# Mutating an antibody Fv against an HTH luxR-type domain-containing protein

The target is an HTH luxR-type domain-containing protein from Kitasatospora.

Target sequence: MTAADQQDAVHLTRLRDLTAQEHKLAVLVATGIGPRGIAAAPGPYRSTEAARKAVEALLRRTGARTRPQLSGWMAAAGLISAPIDTEGVAAARSGLPPRCLTILYGWADGLTTEAVARVLGLGAAQKSMAAYLRTLFLRLGVWSPEEAVVVGVLTGLVEPAPPGEAAS

Starting Fv, with heavy (H:) and light (L:) chains each numbered sequentially: VH: QVQLVQSGAEVKKPGSSVKVSCKASGGTFSDLIISWVRQAPGQGLEWMGRIMISRGRPNYAQKFQGRVTITADESTSTAYMELSSLRSEDTAVYYCASENLNTNSWGDGLAIWGQGTMVTVSS VL: DIQMTQSPSSLSASVGDRVTITCRASQGIDSYLAWYQQKPGKAPKLLIYDADTLHTGVPSRFSGSGSGTDFTFTISSLQPEDIATYYCQQSDPRDMTFGGGTKVEIK

Co-folded model of the target and the binder:
């Protein structure tokens, strides 16, 4: 058993050891809603601040750097599913530009949208980044980075990496 | 040239739900993204959410998450917004508005508006 | 959600004056910003989209500029029919938020 295999096993254990409440929170996060929306949804998080702290704690407990990264990991482990028309997504994949895939890979790896824009060299060309985001979201039938990564994982567009050295 | 026509005014009791309709004509319904925007008397505009018609995929403002449901029926070219657990502060005019999915003009804004539906929540 | 801070909340100006309204986004939104005019009892009317593009039929005295986080809406010569409330709105793919509005009145 290699060091990489041991790291994979610890990672999967952390995801599988989430409480039922933490798992429900991860499902809400995967829909792309923020802390205010989580507080408005049925559940134990009665204020925006309580929801924010719970999400922060969930990210820390799982070792995820960002919400999209956690959502991708949960999807790859079979711990959440897409409520999305997978046939419609499969039909839309054939036209996805390479830079849209780079965005998807970056989010799955825990990069922020700003960090991915820097990887793409798009700092001064902000219209280009927003156009790629629109294309990616409309092609995948999603409205958030979290949903995009989940769909990307479930349709095979991206394979999330376990925690380790992150591209930054 | 798409036109949006909304259902009529409603009076509701606190704790109930309201479902407002928005019928589209004069274009291709599946090409639309339909937004819902409300305005309380004397107040500003408040975006509630939208739906990508071709995918049946809604997206909600965080404030309304858990209380709003946005749907569409392609067979009747009609979008719906349902708001539950009504309170007096939900008294407002509710608008539907659209942008066109088929253009790469992401920033076209909400060019087409329904006439508005007054929803009054009182005992 | 991206917050849109619109200023001023109200202003009074004379006919013929240049009027300027600003919006600031809490995050970069590229040029995906629209400006709306709303008169009492009416639905909002799109004036400008993509930060600087006039919607069909909008008079040339209206203009917009900006990108990233800072945006400006200008009426070059205020007319009596321009009495209204003006709203900015970001349309970045993540959400669609309105500014708080600016009520424009004639002195």
């Amino acid at each position: 058993m290699t060091a990489a295999d041991q790291q994979d096993a610890v990672h999967l254990t952390r995801l599988r050891d989430l409480t039922a409440q933490e798992h429900k929170l991860a499902v809400l996060v995967a829909t792309g809603i923020g802390p205010r929306g989580i507080a408005a949804a049925p559940g134990p998080y009665r204020s925006t601040e309580a929801a924010r702290k719970a999400v922060e704690a969930l990210l820390r407990r799982t070792g995820a750097r960002t919400r999209p990264q956690l959502s991708g990991w949960m999807a790859a482990a079979g711990l959440i599913s897409a409520p999305i028309d997978t046939e419609g997504v499969a039909a839309a994949r054939s036209g996805l530009p390479p830079r849209c895939l780079t965005i998807l890979y970056g989010w799955a790896d825990g990069l922020t949208t700003e960090a991915v824009a820097r990887v793409l060299g798009l700092g001064a060309a902000q219209k280009s980044m927003a156009a790629y985001l629109r294309t990616l979201f409309l092609r995948l039938g999603v409205w958030s980075p979290e949903e995009a990564v989940v769909v990307g994982v479930l349709t095979g567009l991206v394979e999330p990496a376990p925690p380790g050295e992150a591209a930054s | 040239q798409v036109q949006l026509v909304q259902s009529g005014a409603e009076v509701k009791k606190p704790g109930s739900s309201v479902k407002v309709s928005c019928k589209a004509s004069g274009g291709t319904f599946s090409d639309l993204i339909i937004s819902w925007v409300r305005q309380a008397p004397g107040q500003g505009l408040e975006w509630m959410g939208r739906i990508m018609i071709s995918r049946g995929r809604p997206n909600y403002a965080q404030k309304f998450q858990g209380r709003v449901t946005i749907t569409a029926d392609e067979s009747t070219s009609t979008a719906y917004m349902e708001l539950s657990s009504l309170r007096s502060e939900d008294t407002a005019v509710y608008y539907c508005a659209s942008e066109n999915l088929n253009t790469n003009s992401w920033g076209d804004g909400l060019a087409i508006w329904g006439q508005g539906t007054m929803v009054t929540v009182s005992s | 959600d991206i917050q849109m801070t619109q200023s001023p909340s109200s202003l009074s100006a004379s006919v013929g004056d240049r009027v300027t309204i600003t919006c600031r986004a809490s995050q970069g939104i590229d040029s995906y910003l629209a400006w709306y005019q709303q008169k009492p009892g009416k639905a909002p009317k799109l004036l400008i989209y993509d930060a600087d593009t006039l919607h069909t039929g909008v008079p040339s005295r209206f203009s917009g500029s900006g990108s990233g986080t800072d945006f400006t809406f200008t009426i070059s010569s205020l007319q009596p029919e321009d009495i209204a409330t003006y709203y900015c709105q970001q349309s970045d793919p993540r959400d669609m938020t309105f500014g708080g509005g600016t009520k424009v009145e004639i002195k």

All complexes described here are computer models, so the binding outcomes drawn from them are predictions rather than measurements.

## Round 1: H:R50K and H:R57M

Changing two CDR-H2 arginines, to lysine and methionine, is disfavored by the calculation relative to the starting design. Neither Fv can be placed reliably on the target, so there are no contacts to interpret. Both arginines stay.

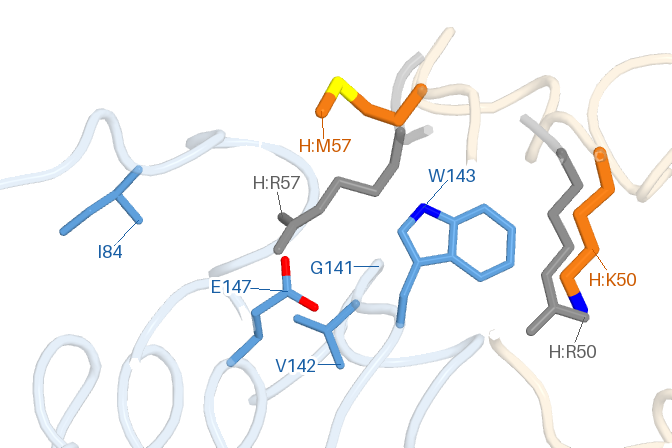
H:R50K and H:R57M near target Gly141, Trp143 and Glu147, with old side chains gray, new ones orange and target residues blue. Each close-up shows one of several predicted models, with close polar atoms joined by dashes; the discussion ignores those that don't recur across predictions.

## Round 2: H:E99A, L:S31T and L:P93A

Alanines in CDR-H3 and CDR-L3, with a threonine in CDR-L1, come out behind in the prediction. Removing a negative charge and a rigid proline leaves the pose unresolved, and the starting design stands.

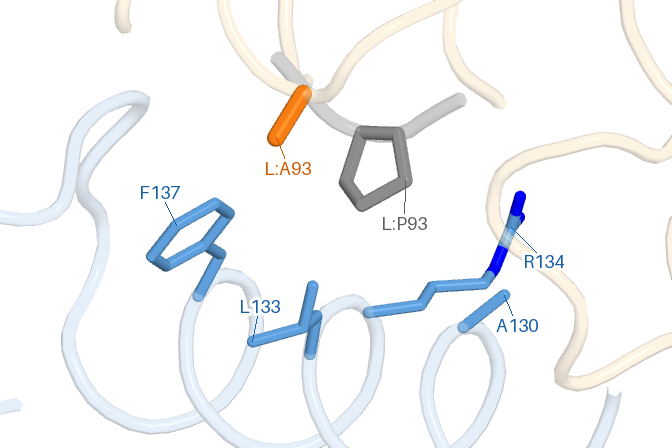
L:P93A with target Ala130, Leu133, Arg134 and Phe137.

## Round 3: H:R50G, H:P58T and L:D30V

The calculation disfavors this set, which should loosen CDR-H2 and swaps a CDR-L1 acid for a small hydrophobic residue. No dependable binding mode emerges to explain why, and nothing is kept.

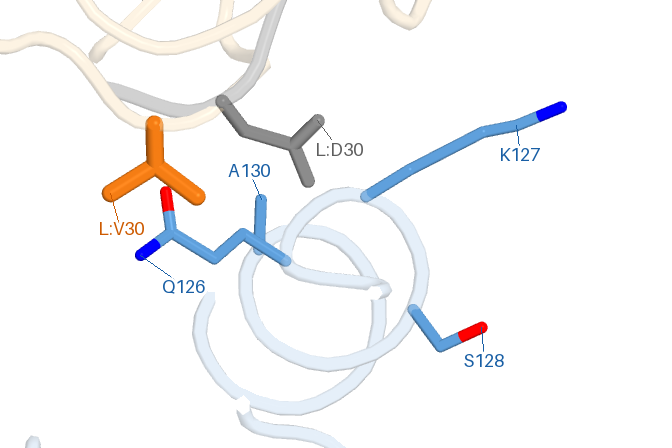
L:D30V with target Gln126, Lys127 and Ala130.

## Round 4: H:R50Y, H:I51V, H:W106H and L:Y32D

These mutations, spread over CDR-H2, CDR-H3 and CDR-L1, come out behind the starting design in the prediction. Placement remains too uncertain to blame any one of them, and all are dropped.

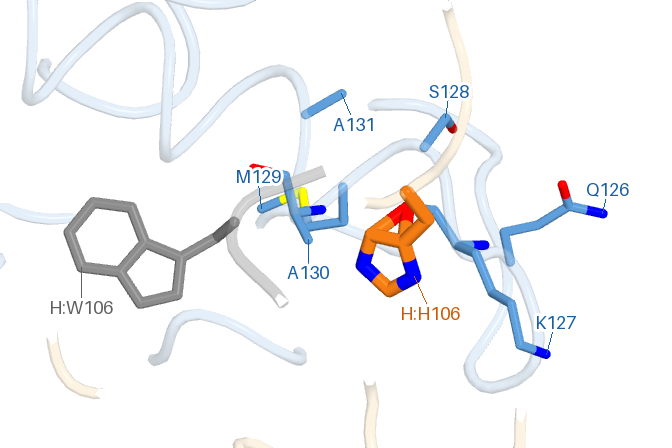
H:W106H near target residues Gln126 to Ala131, with the old binder superposed on the new pose.

## Round 5: L:D30L and L:T53D

This light-chain pair is strongly favored by the calculation and gives the best design so far. The Fv now has a well-defined pose. L:Leu30 in CDR-L1 rests against target Gln126, Met129 and Ala130, while L:Asp53 in CDR-L2 forms a salt bridge with target Lys127.

Leucine plausibly suits this largely nonpolar helical surface better than aspartate, and the new acid finds a positive partner. The mutations arrive together, so neither can claim the gain alone.

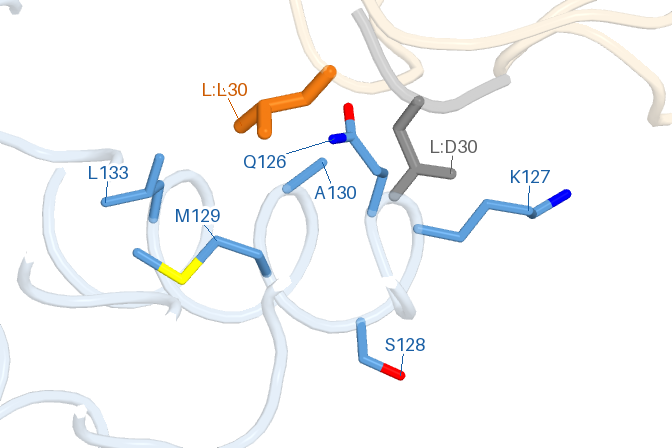
L:D30L with target Gln126, Met129 and Ala130.

## Round 6: H:R55Y, H:N59W, L:S31Y and L:Y32W

These aromatic substitutions come out far behind the best design so far in the prediction. H:Arg55 had a salt bridge to target Asp85 and a hydrogen bond to the Arg139 backbone; tyrosine simply lies against target Ile84 and Gly141. L:Trp32 loses the hydrogen bond its tyrosine made to the target Ala130 backbone, and L:Asp50 loses its salt bridge to target Lys127.

H:Trp59 and L:Tyr31 both reach more of the target, and H:Glu99 gains a salt bridge to target Arg134, but this apparently does not compensate. The set is discarded.

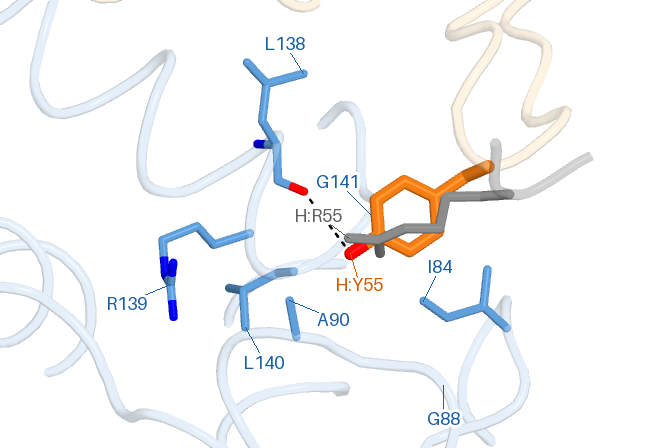
H:R55Y with target Ile84, Arg139 and Gly141.

## Round 7: H:R55K and H:R57S

Shortening these CDR-H2 side chains is favored by the calculation, and both mutations are carried forward. H:Lys55 keeps only the contact with target Gly141. H:Ser57 retains hydrogen bonds with the target's Gly141 backbone and Trp143 but gives up the arginine's packing and its salt bridge to target Glu147.

Meanwhile H:Met52 meets target Leu138, and L:Arg94 reaches target Gly32 and Ile33. Smaller residues may let the Fv seat more closely. The Asp85 salt bridge is lost here too, so its loss alone is unlikely to explain round 6.

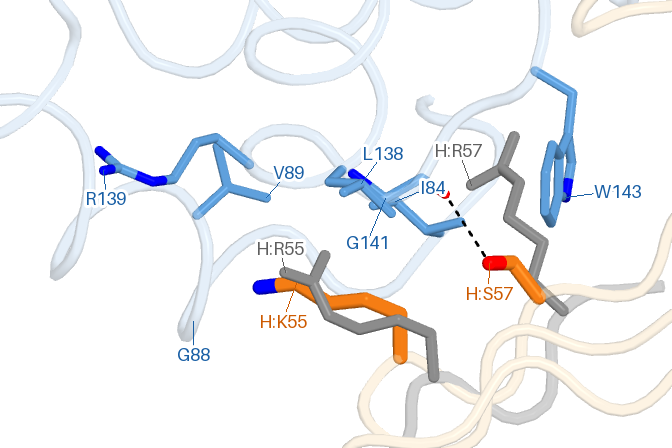
H:R55K and H:R57S with target Leu138, Gly141 and Trp143.

## Round 8: H:S105T and L:P93D

In the prediction, this pair in CDR-H3 and CDR-L3 comes out behind and is not kept. L:Pro93 lay against target Phe137, whereas aspartate, a poor partner for that nonpolar ring, makes no lasting contact. H:Thr105 also loses the serine's glancing contact with target Arg134. A new hydrogen bond from L:Arg94 to the target Thr31 backbone seems insufficient compensation.

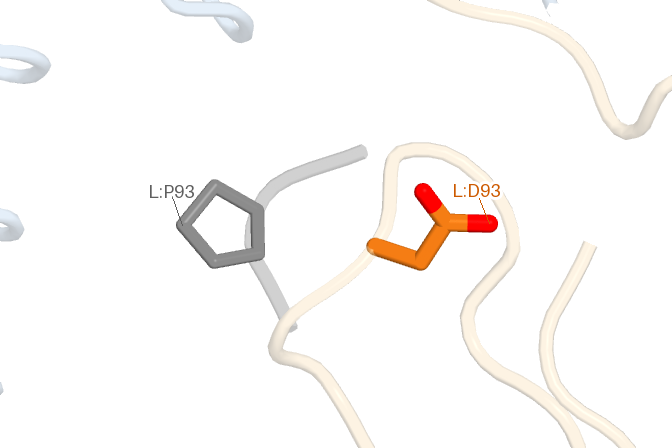
L:P93D with the old binder superposed on the new pose and no target residue close enough to draw.

## Round 9: H:P58I, H:W106R, H:D108W and L:S31T

The calculation favors this combination, which becomes the best design so far. H:Asp108 had no stable target contact, but tryptophan there lies against target Arg134, Leu138 and Trp143, taking over the first two from H:Trp106. A broad ring suits these nonpolar side chains and the arginine's aliphatic stem.

H:Arg106 sits by target Lys127 and Ala131, despite the like charge. L:Thr31 adds target Gln126 to its Lys127 contact, while H:Ile58, like the proline, only grazes target Trp143. Relocating the tryptophan is an attractive explanation, although it is never tested alone.

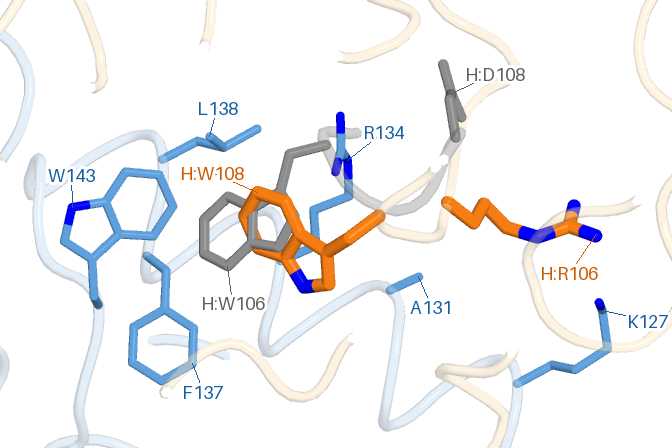
H:W106R and H:D108W with target Lys127, Arg134, Leu138 and Trp143, the old binder superposed on the new pose.

## Round 10: H:I33R and L:Y32H

These mutations in CDR-H1 and CDR-L1 are heavily disfavored by the calculation and are dropped. Previously H:Ile33 leaned on target Trp143, and L:Tyr32 touched target Ala130 and hydrogen-bonded to its backbone. The variant has no reliable pose. A long, charged residue may fit poorly at H:33, but the histidine could also be responsible.

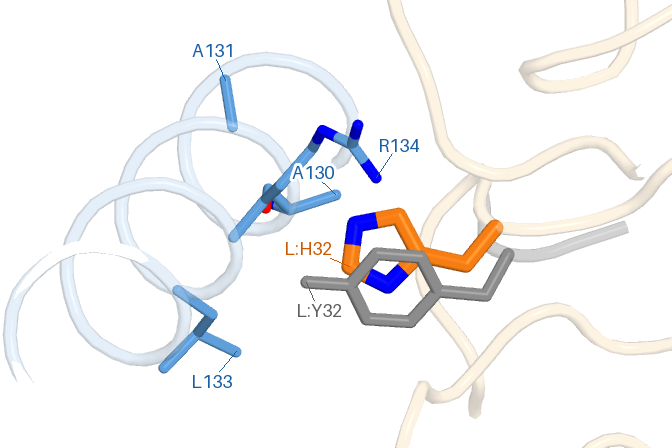
L:Y32H near target Ala130, Leu133 and Arg134, with the variant superposed on the earlier design's pose.

## Round 11: H:S57G and L:L30G

The double glycine variant comes out well behind in the prediction. H:Gly57 keeps its backbone hydrogen bond to target Trp143 but loses the packing there and the bond to target Gly141. L:Gly30 merely brushes target Gln126, abandoning Met129 and Ala130. L:Asp50 and L:Arg94 also lose hydrogen bonds. Removing these side chains probably weakens the fit of both chains, and serine and leucine remain.

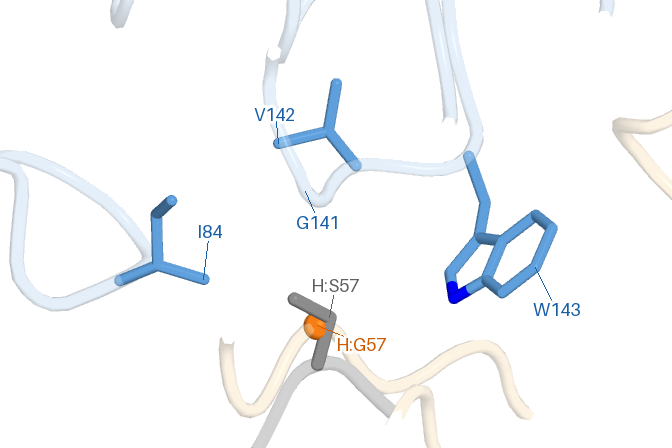
H:S57G with target Gly141, Val142 and Trp143.

## Round 12: H:N59Y, H:R106W, H:W108V and L:P93M

This set, which returns tryptophan to H:106, is disfavored by the calculation and rejected. The restored ring only skims target Arg134, while H:Val108 keeps Arg134 but no longer reaches target Leu138 or Trp143. H:Tyr59 adds a hydrogen bond to the target Gly32 backbone, and L:Met93 touches target Arg134 as well as Phe137. That these gains fall short is consistent with H:108 needing a large side chain.

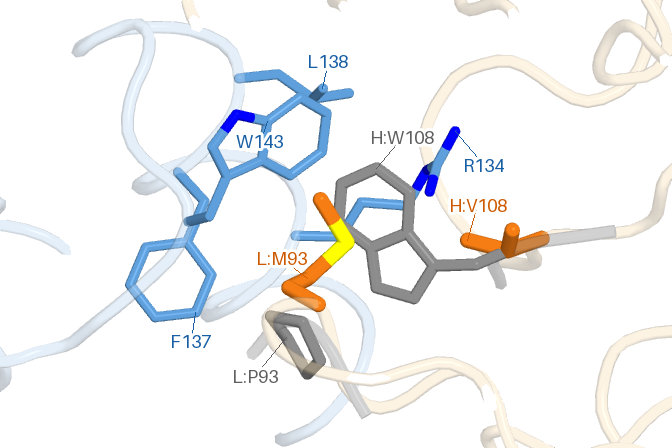
L:P93M and H:W108V with target Arg134, Phe137, Leu138 and Trp143.

## Round 13: H:N100E, L:Y32I and L:D92Y

These mutations come out ahead in the prediction, and all enter the best design so far. L:Asp92 in CDR-L3 made no persistent contact; tyrosine hydrogen-bonds to target Thr113 and lies against Leu133 and Phe137. Its ring suits the hydrophobic pair, and its hydroxyl can serve a polar neighbor.

L:Ile32 keeps the contact with target Ala130 but not the backbone hydrogen bond. H:Trp108 now supplies one, and also reaches target Leu133 and Phe137. H:Glu100, like the asparagine, hardly meets target Arg134. The shared hydrophobic packing may outweigh lost hydrogen bonds from H:Ser57 to target Trp143 and from H:Gln62 to target Arg36.

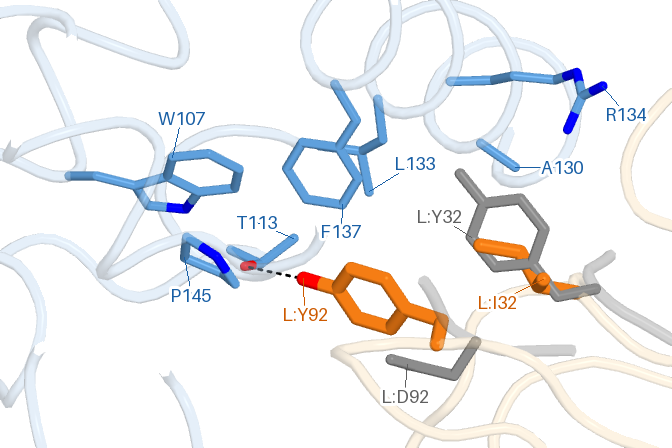
L:D92Y and L:Y32I with target Thr113, Ala130, Leu133 and Phe137.

## Round 14: H:E100H, L:L30Y, L:T31L and L:D50R

The calculation disfavors this group by a wide margin, and it is set aside. L:Leu30, L:Thr31 and L:Asp50 had engaged the target around Gln126, Lys127 and Ala130; now the Fv cannot be positioned with any certainty. Larger CDR-L1 residues could crowd that helix, and L:Arg50 could repel target Lys127, though neither idea is tested separately.

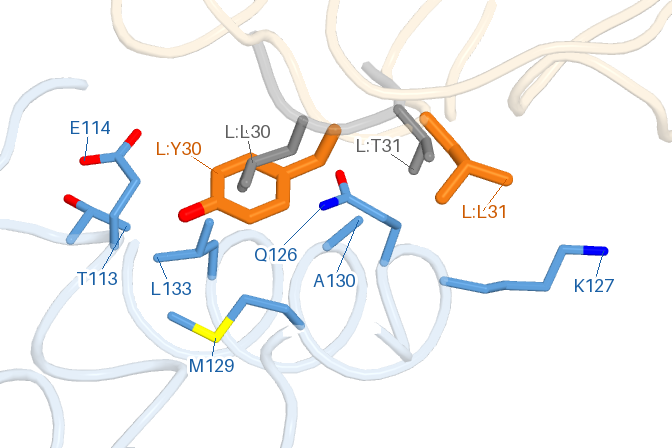
L:L30Y and L:T31L with target Gln126, Lys127, Met129 and Ala130.

## Round 15: H:I33S, H:R50S, H:N59D and L:P93A

This set, mostly reductions in size, comes out far behind in the prediction and is not adopted. H:Ser33 loses the isoleucine's contacts with target Leu138 and Trp143. H:Ser50 and H:Asp59 still touch target Trp143, and L:Ala93, like the proline, only grazes it.

Elsewhere, H:Met52 leaves target Leu138, H:Glu99 loses its salt bridge to target Arg134, and H:Trp108 loses its hydrogen bond to target Ala130. Thinner packing around Trp143 plausibly unsettles these neighbors, despite a few new contacts.

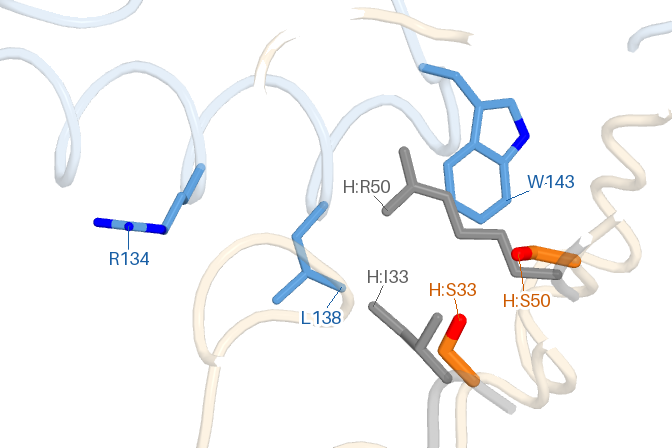
H:I33S and H:R50S with target Arg134, Leu138 and Trp143.

## The final design and what the target wants

The overall best is the round 13 design, far ahead of the start in the prediction and with a confidently modeled interface. It carries H:R55K, H:R57S, H:P58I, H:N100E, H:W106R, H:D108W, L:D30L, L:S31T, L:Y32I, L:T53D and L:D92Y.

Final sequence: VH: QVQLVQSGAEVKKPGSSVKVSCKASGGTFSDLIISWVRQAPGQGLEWMGRIMISKGSINYAQKFQGRVTITADESTSTAYMELSSLRSEDTAVYYCASEELNTNSRGWGLAIWGQGTMVTVSS VL: DIQMTQSPSSLSASVGDRVTITCRASQGILTILAWYQQKPGKAPKLLIYDADDLHTGVPSRFSGSGSGTDFTFTISSLQPEDIATYYCQQSYPRDMTFGGGTKVEIK

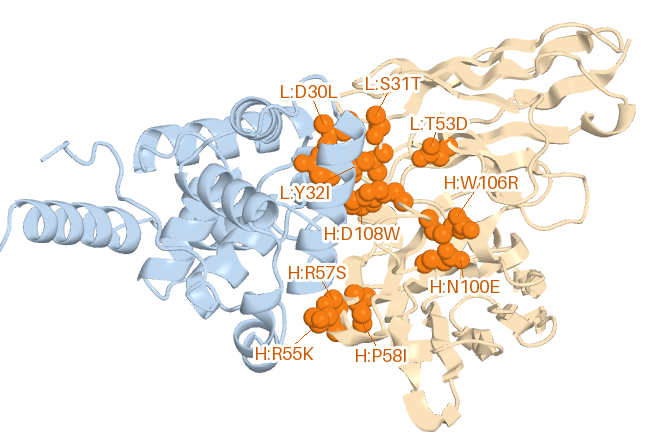
The whole final complex, with the target pale blue, the binder pale orange and side chains that differ from the start as orange spheres.

Because every round combines mutations, preferences at single positions are inferences. The predictions favor large aromatics at H:108 and L:92 over the target's Leu133 and Phe137, with hydrogen bonds to its Ala130 backbone and Thr113. Beside target Ala130, they favor medium aliphatic residues at L:30 and L:32. Around target Leu138 and Trp143, they favor hydrophobic H:Ile33 and H:Met52, supported by H:Arg50 and H:Asn59, with a small polar serine at H:57 bonding to the target Gly141 backbone.

The target's basic residues are best met with acids in these models: L:Asp52 and L:Asp53 for Lys127, and H:Glu99 for Arg134. At the edge, L:Asp1, L:Arg94 and H:Gln62 hydrogen-bond to the target backbone between Thr31 and Gly37.

The predictions disfavor sets that put glycine at H:57 and L:30, polar or charged residues at H:33, a small residue at H:108 or arginine at L:50, as well as every set replacing H:Arg50, H:Asn59 or L:Pro93. Aromatic bulk is favored where it covers the hydrophobic face of the target helix, and disfavored in the sets that add it to CDR-L1.